Changes to a nanobody against a Shewanella acetyltransferase-like protein

Target, an acetyltransferase-like protein from Shewanella (possibly a single domain of it): MLTESSCDLSPHPVLTLRVIQQNEKQTMTQETILHQADQQRFVLSIAGHDAVLEYQRQGDKVDFVRTFVPDPLRGQGVAGRLVRHGLEWAKSQQLAISASCWYVQKFL

Starting nanobody, numbered sequentially like the target: QVQLQESGGGSVQAGGSLTLSCAASGYTYSILTMGWFRQAPGKENEGVAAISTIIGRTTYADSVKGRFTISRDNAKDTVYLRMNSLKPEDTAIYYCASDEDLDDYGGSQRYWGQGTQVTVSS

The two are predicted to dock like this:
């Protein structure tokens, strides 16, 4: 059993098929990413569902530890938006960037 | 469809310089990494240099460190490989490669250019 929620972006067989069947993307276009610095995360909320990118910052270092996209939001580019936003922020803060999250690691 | 357009190959004397470029287009999702591979006659394909597109982190093969520099145009999707102090051993077909993120289903897709010949004569 996986006890920590690092990088909950495993392929979902049903979602792969349902992305083809669900031709609706209007819910993504009007939402912005919220940076909740006191909780060390970025959140994108769409239609009552929260996708998150979590990090742990210590001084001038940041480690991106978890990316989570709930099933209703999968297949819409949400994870990529979160990670790009978080990395741009970390660059702007001149932080040393690392990633425990395998999905974020792909962008490093 | 993703397409990679390479240019800048050619022939040069040992000690000389060349700059390769690779322009990418046609992505649907995010570009993760762009870089260069090479294949010399009778040898396997080897990674030469790569740059990540968001943070700009670079990596190099040991055989080219200090002589080759990879960079990316801030306006986007074009990478350059500046090759200095060229040696006959650098003679190869150089291929541009680019990795596209396949979003939250995991995985990535790598795309290849057609290759450009670099010949370094002694």
């Amino acid at each position: 059993m996986l006890t920590e929620s690092s990088c909950d972006l495993s392929p979902h067989p049903v979602l792969t098929l349902r992305v083809i069947q669900q031709n609706e993307k209007q819910t993504m276009t009007q939402e912005t990413i919220l940076h909740q610095a006191d909780q060390q995360r970025f959140v994108l909320s769409i239609a009552g569902h929260d996708a998150v990118l979590e990090y742990q910052r210590q001084g001038d270092k940041v480690d991106f530890v978890r990316t989570f996209v709930p099933d209703p939001l999968r297949g819409q580019g949400v994870a990529g938006r979160l990670v790009r936003h978080g990395l741009e922020w970390a660059k702007s803060q001149q932080l040393a960037i690392s990633a425990s999250c395998w999905y974020v690691q792909k962008f490093l | 469809q993703v397409q990679l357009q390479e240019s800048g190959g050619g022939s040069v004397q040992a000690g000389g310089s060349l700059t390769l470029s690779c322009a990418a287009s046609g992505y649907t999702y995010s570009i993760l990494t762009m870089g260069w591979f090479r294949q010399a006659p009778g040898k396997e394909n080897e990674g030469v240099a790569a740059i990540s597109t968001i943070i700009g982190r670079t990596t190099y093969a040991d055989s080219v460190k200090g002589r080759f520099t990879i960079s990316r145009d801030n306006a986007k999707d074009t990478v350059y490989l500046r090759m200095n102090s060229l040696k006959p051993e650098d003679t190869a077909i150089y291929y541009c490669a680019s990795d596209e993120d396949l979003d939250d289903y995991g995985g990535s897709q790598r795309y290849w250019g057609q290759g450009t010949q670099v010949t370094v004569s002694s």

All structures here, and all verdicts on whether a change helps, hurts or preserves binding, are computed rather than measured.

1. Does predicted binding go up, go down or stay flat when the starting nanobody, our first reference, takes L32I, T33N, I54S and D103V? Down, by a lot. In the reference, L32 in CDR1 rests on target K106 and F107, and T33 grazes that lysine. I54 in CDR2 lies against target R84 and L87, while D103 in CDR3 hydrogen-bonds to the backbone of target G77. The mutant cannot be placed reliably. Serine offers less nonpolar surface and valine has no hydrogen-bonding side chain, so either might contribute.

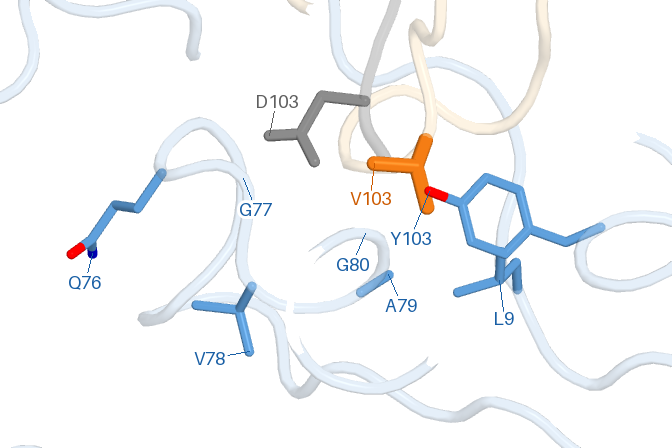
Binder change D103V near target G77, V78 and A79, with the old side chain gray, the new one orange and target residues blue. Dashes in these pictures mark polar contacts in a single prediction; the text goes by what most predictions agree on, which may be fewer bonds.

2. Are L32F, I55T and G106S together predicted to improve binding? No, they make it much worse. The reference's I55 in CDR2 nestles against target L87, K91 and L108, and its G106 only brushes target W102 and K106. With no dependable model of the mutant complex, the phenylalanine cannot be judged separately. A smaller, polar threonine may suit the largely greasy site of binder residue 55 poorly.

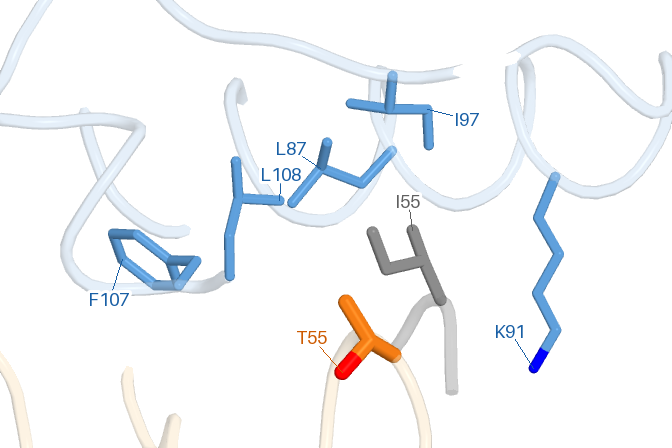
Binder change I55T beside target L87, K91 and L108.

3. How would you characterise the effect of S30H, S52I, D101L and G106T? Strongly unfavourable: predicted binding suffers. Binder S30 hydrogen-bonds to target R84, and binder S52 touches target L108. Binder D101 forms a salt bridge with target K106 and a hydrogen bond with target Y103. Leucine can make neither bond, a plausible cost, although the mutant's position is too uncertain to confirm it.

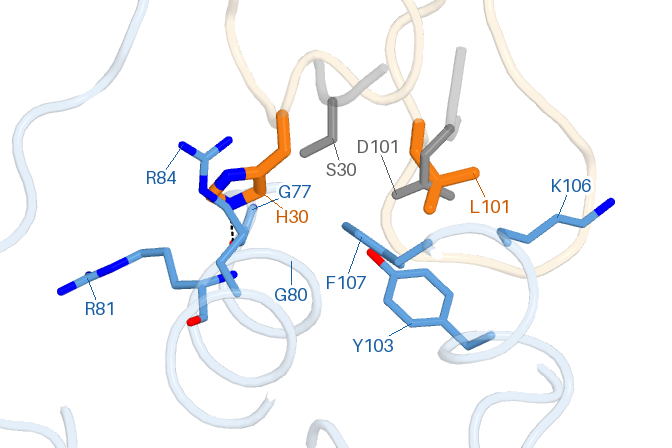
Binder changes S30H and D101L with target R84, Y103, K106 and F107.

4. If the reference acquired L32W, R57L, D103L and D104S, which way would predicted binding move? Steeply downward. Binder R57, D103 and D104 hydrogen-bond to the target backbone at I97, G77 and G75, respectively. The leucine side chains cannot do this, and serine has a shorter reach than aspartate. These losses may explain why no credible complex emerges, though the bulky tryptophan could also matter.

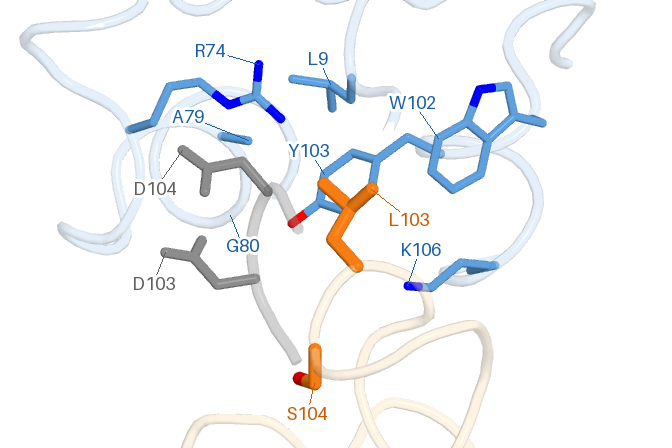
Binder changes D104S and D103L, overlaid on the reference pose, near target R74, A79 and Y103.

5. Are S30A, I54M and I55W likely to harm binding? Yes, severe harm is predicted. Alanine lacks the hydroxyl that binder S30 offers target R84, and both CDR2 isoleucines, which meet at target L87, change shape. The mutant finds no well-defined position. Since the replacements are all hydrophobic, greasiness alone seems insufficient here.

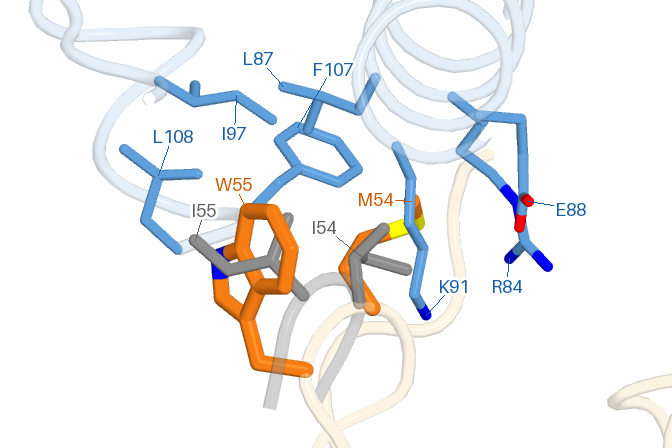
Binder changes I54M and I55W among target R84, L87, K91 and L108.

6. Up, down or flat: where does predicted binding go with L32E, I54Q and Y105L? Far down. Binder L32 and I54 give up nonpolar side chains that face target F107 and L87, and binder Y105 loses the ring that lies against target R74 and G75. A glutamate near target K106 might look attractive, but the model is too unsettled to show any such pairing.

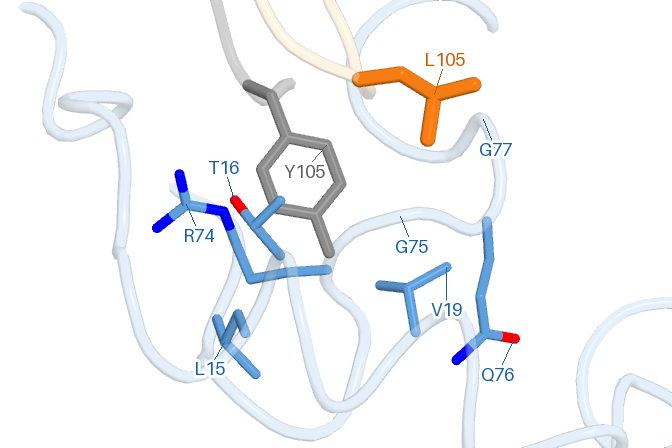
Binder change Y105L, overlaid on the reference pose, near target R74 and G75.

7. Do S30T, L32H, S52Q and I54L improve predicted binding? No, it becomes far worse. S30T and I54L are chemically mild, whereas binder H32 and Q52 bring polar groups to positions that face target F107 and L108. That mismatch is a possible cause, but without a trustworthy mutant complex the contacts cannot decide.

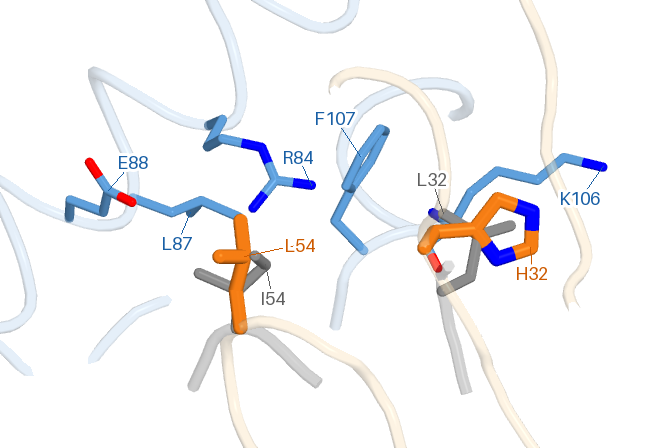
Binder changes I54L and L32H with target R84, L87, K106 and F107.

8. What is the effect of S30R, D101S and Y105W? Very unfavourable, according to the prediction, and the binding mode is unresolved. A positive charge replaces the binder serine beside target R84, and the acid paired with target K106 disappears. Both changes plausibly fit these basic residues badly. The tryptophan's part is unknown.

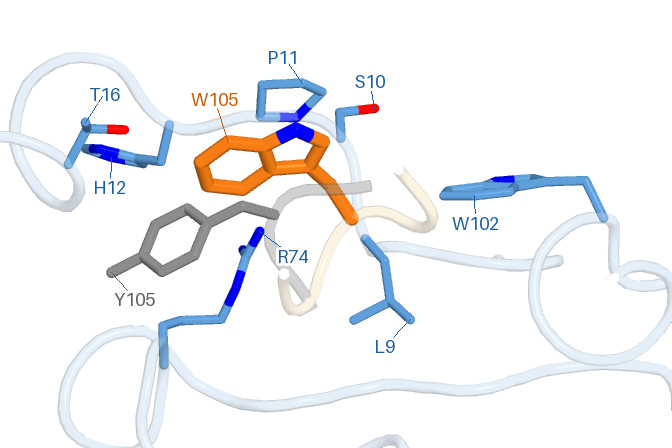
Binder change Y105W, overlaid on the reference pose, near target H12, R74 and W102.

9. Suppose the reference gains L32R, R57F and Y105L: which way does binding move? Sharply downward, the prediction says. Arginine puts a positive charge where binder L32 meets target K106, and phenylalanine cannot reproduce the bond from binder R57 to the backbone of target I97. Both are reasonable suspects, but no reliable arrangement of the chains is available to check them.

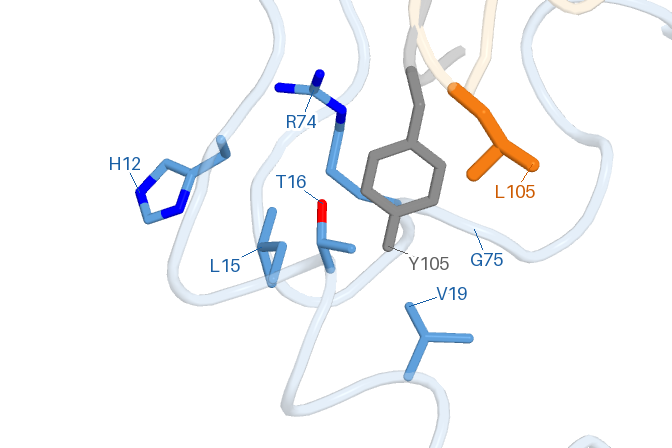
Binder change Y105L, overlaid on the reference pose, with target H12, R74 and G75.

10. Is the combination S30Y, L32D, D104E and G106V likely to be harmful? Yes, a large loss is predicted, with no convincing placement. D104E keeps the binder's charge near target R74 and G75. The others enlarge a small residue, put an acid against target F107 and stiffen CDR3 by removing a glycine. Their separate effects cannot be read from this mutant.

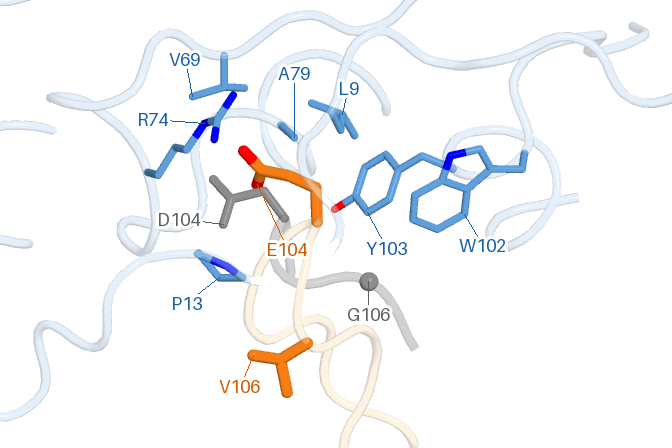
Binder changes D104E and G106V near target V69, R74, A79 and W102.

11. Do S30T, I55N and Y105T send predicted binding up or down, or leave it flat? Down, heavily. Threonine preserves the binder's hydroxyl at 30 but removes its ring at 105. Asparagine, like the threonine of mutant 2, makes binder position 55 polar beside target L87 and L108. Neither mutant settles into a clear complex, which hints that this position needs a nonpolar side chain.

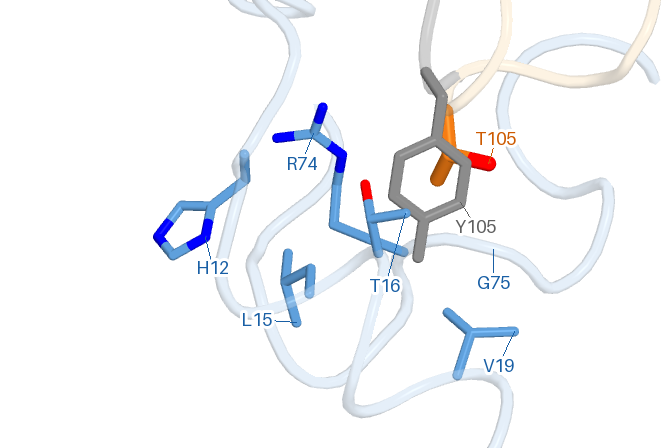
Binder change Y105T, overlaid on the reference pose, near target R74 and G75.

12. Is binding expected to improve with S30D, D101S, D103E and Y105W? No, it worsens, though less than in mutant 8, which shares D101S and Y105W. An acid at binder position 30 may suit target R84 better than arginine does, but D103E also differs and the pose remains doubtful. Once again, the binder lacks the aspartate that pairs with target K106.

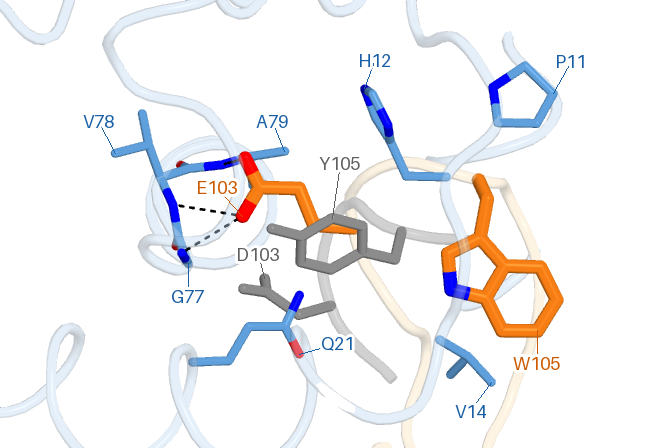
Binder changes Y105W and D103E with target H12, G77, V78 and A79.

13. How would you describe the effect of I54E, R57Y and S108Q? Highly unfavourable for predicted binding. Binder S108 only skims target K106, so it has little contact to lose. The likelier costs are a charge at binder position 54, against target L87, and the removal of the arginine that bonds to target I97. The mutant's placement is too unsure to test either idea.

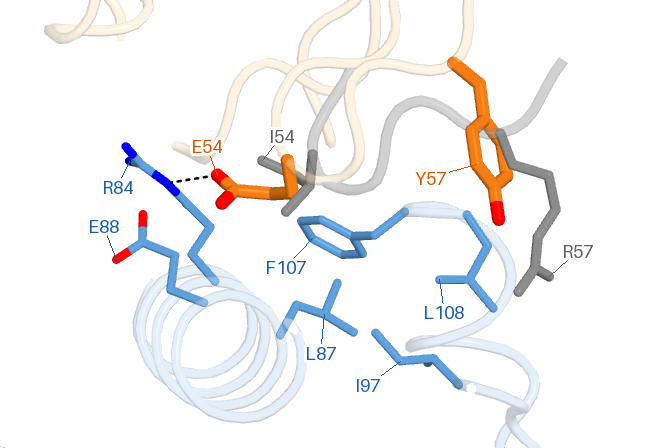
Binder changes I54E and R57Y near target R84, L87 and I97.

14. With S30A, R57Y, Y105W and G107F in the reference, which direction would predicted binding take? Downward. Binder A30 still touches target R84 without the hydrogen bond, and binder Y57 makes only faint contact with target I97. Binder W105 leaves target R74 and G75 for H12. The new phenylalanine also reaches that histidine and keeps glycine's backbone bond to target K106, while binder I55 shifts from target L108 to I97. The added aromatic contacts apparently fail to repay what is lost.

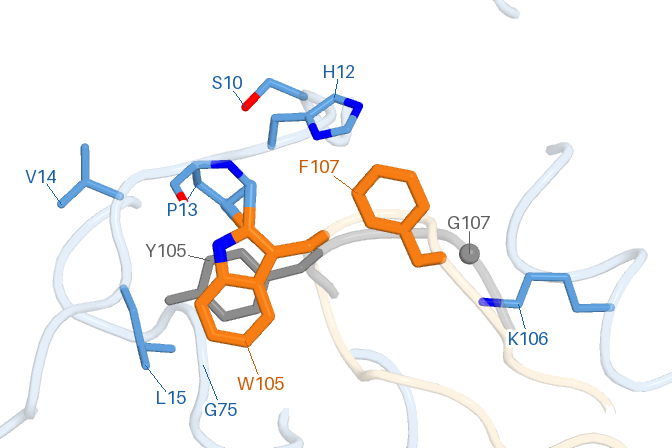
Binder changes Y105W and G107F with target H12, G75 and K106.

15. Are L32F, D104T and Y105Q likely to hurt binding? No, they are predicted to help, and this mutant becomes the reference. Binder F32 keeps leucine's partners, target K106 and F107, perhaps covering them more fully. Binder T104 trades target R74 and G75 for the nonpolar L9 and V69, while binder Q105 has no lasting contact. Elsewhere, binder Y29 gains contact and a backbone hydrogen bond with target R84, and binder D101 sits closer against target K106. Binder S30 loses its bond to that arginine, and binder S52 eases off target L108. No single change can take the credit, but L32F, also present in mutant 2, is evidently tolerated.

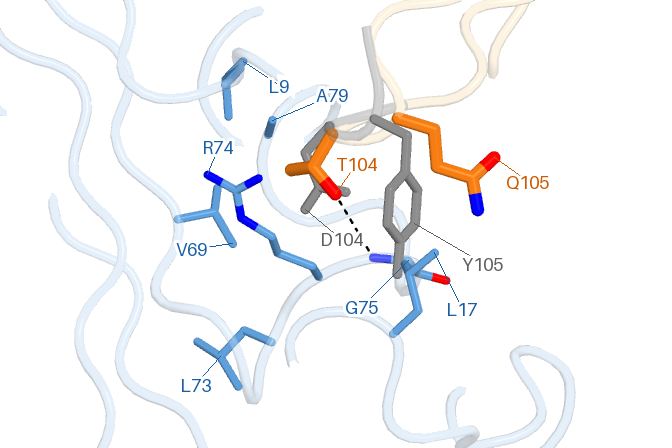
Binder changes D104T and Y105Q near target L9, V69, R74 and G75.

16. Up, down or flat: what do S30L, I54T and G107M do to predicted binding? Down, a long way, leaving no secure pose. In the new reference, S30 hardly reaches target R84, but I54 lies along the target helix at R84, L87 and E88. Threonine may cover this surface less well. The hydrogen bond from binder G107 to target K106 uses the binder's backbone, so methionine need not break it, though it could restrict the loop.

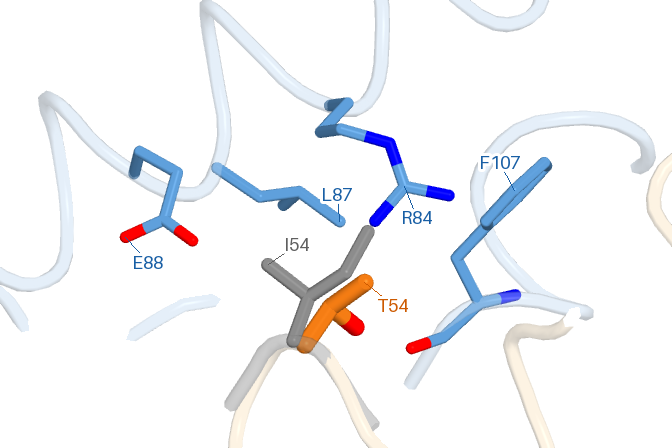
Binder change I54T, overlaid on the reference pose, beside target R84, L87 and E88.

17. Do Y29S, S52N, I55L and T104E improve predicted binding? No, they make it worse, despite several new contacts. Binder L55 extends from target L108 to L87, K91 and I97. Binder N52 bonds to the backbone of target F107, and binder I54 now touches that residue. Binder E104 keeps target L9 and V69, adds R74 and A79, and bonds to the backbone at G75 and V78. However, binder S29 retains only the backbone bond to target R84, losing tyrosine's contact with target R81 and R84. That loss may outweigh the gains, or asparagine may carry a cost the contacts do not reveal.

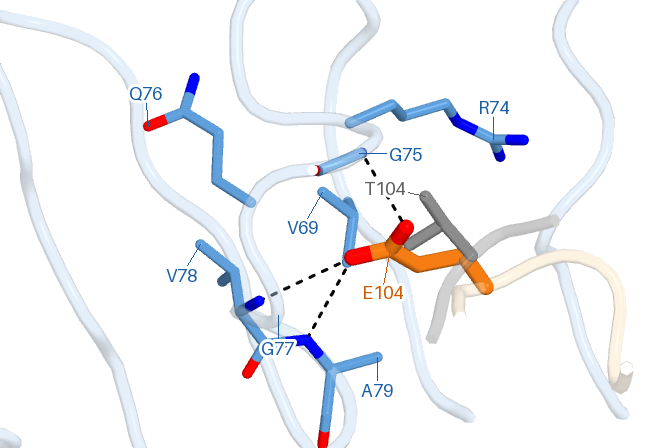
Binder change T104E with target V69, R74, G75, V78 and A79.

18. How would you characterise the effect of I55L, T104E, Q105Y and S108T? Favourable: predicted binding improves, and all of these changes are kept. Binder L55 adds target K91 and I97 to its contact with L108. Binder E104 hydrogen-bonds to the target backbone at G75, G77, V78 and A79, where a loop runs into a helix. Such sites often expose NH groups that suit a carboxylate, and glutamate can reach farther than threonine. The restored binder Y105 lies against target H12 and R74, and binder T108 preserves serine's hydrogen bond to target K106. Mutant 17 shares I55L and T104E, so the difference lies in keeping Y29 and S52, adding Y105 and T108, or both.

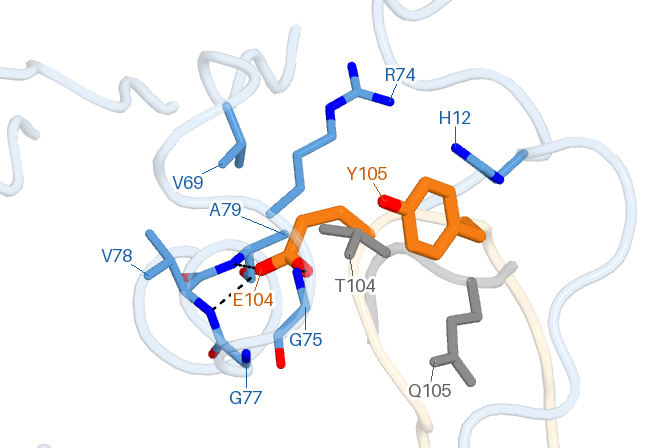
Binder changes T104E and Q105Y with target H12, R74, G75, G77, V78 and A79.

Mutant 18 is the best design overall, with a confidently modelled interface and far better predicted binding than the start. Its net changes are L32F, I55L, D104E and S108T.

Final nanobody: QVQLQESGGGSVQAGGSLTLSCAASGYTYSIFTMGWFRQAPGKENEGVAAISTILGRTTYADSVKGRFTISRDNAKDTVYLRMNSLKPEDTAIYYCASDEDLDEYGGTQRYWGQGTQVTVSS

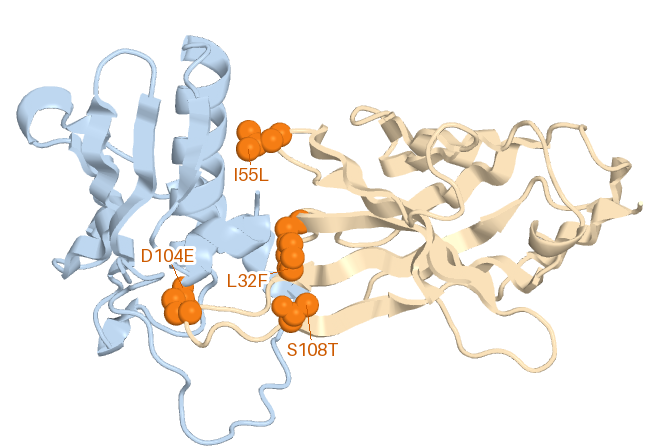
The whole final complex, with the target pale blue, the binder pale orange and side chains that differ from the start as orange spheres.

The predictions favour a binder that engages three parts of this target. At the G75 to A79 backbone, they favour glutamate at binder position 104, with Y105 alongside against target H12 and R74. Around target Y103, K106 and F107, they favour an acid at binder position 101, phenylalanine at 32, and hydrogen bonds to the lysine from the binder's G106 and G107 backbone and from T108. Along target R84, L87, K91, I97 and L108, they favour the binder's aromatic Y29 and aliphatic I54 and L55, with R57 bonding to the target's I97 backbone.

The predictions argue against polar side chains at binder positions 32, 54 and 55, and against giving up Y29, R57 or D101. These warnings are inferences, since every mutant combines several changes. Both L32F and glutamate at 104 appear in much poorer designs as well as in the best one, so a change should be judged together with those that accompany it.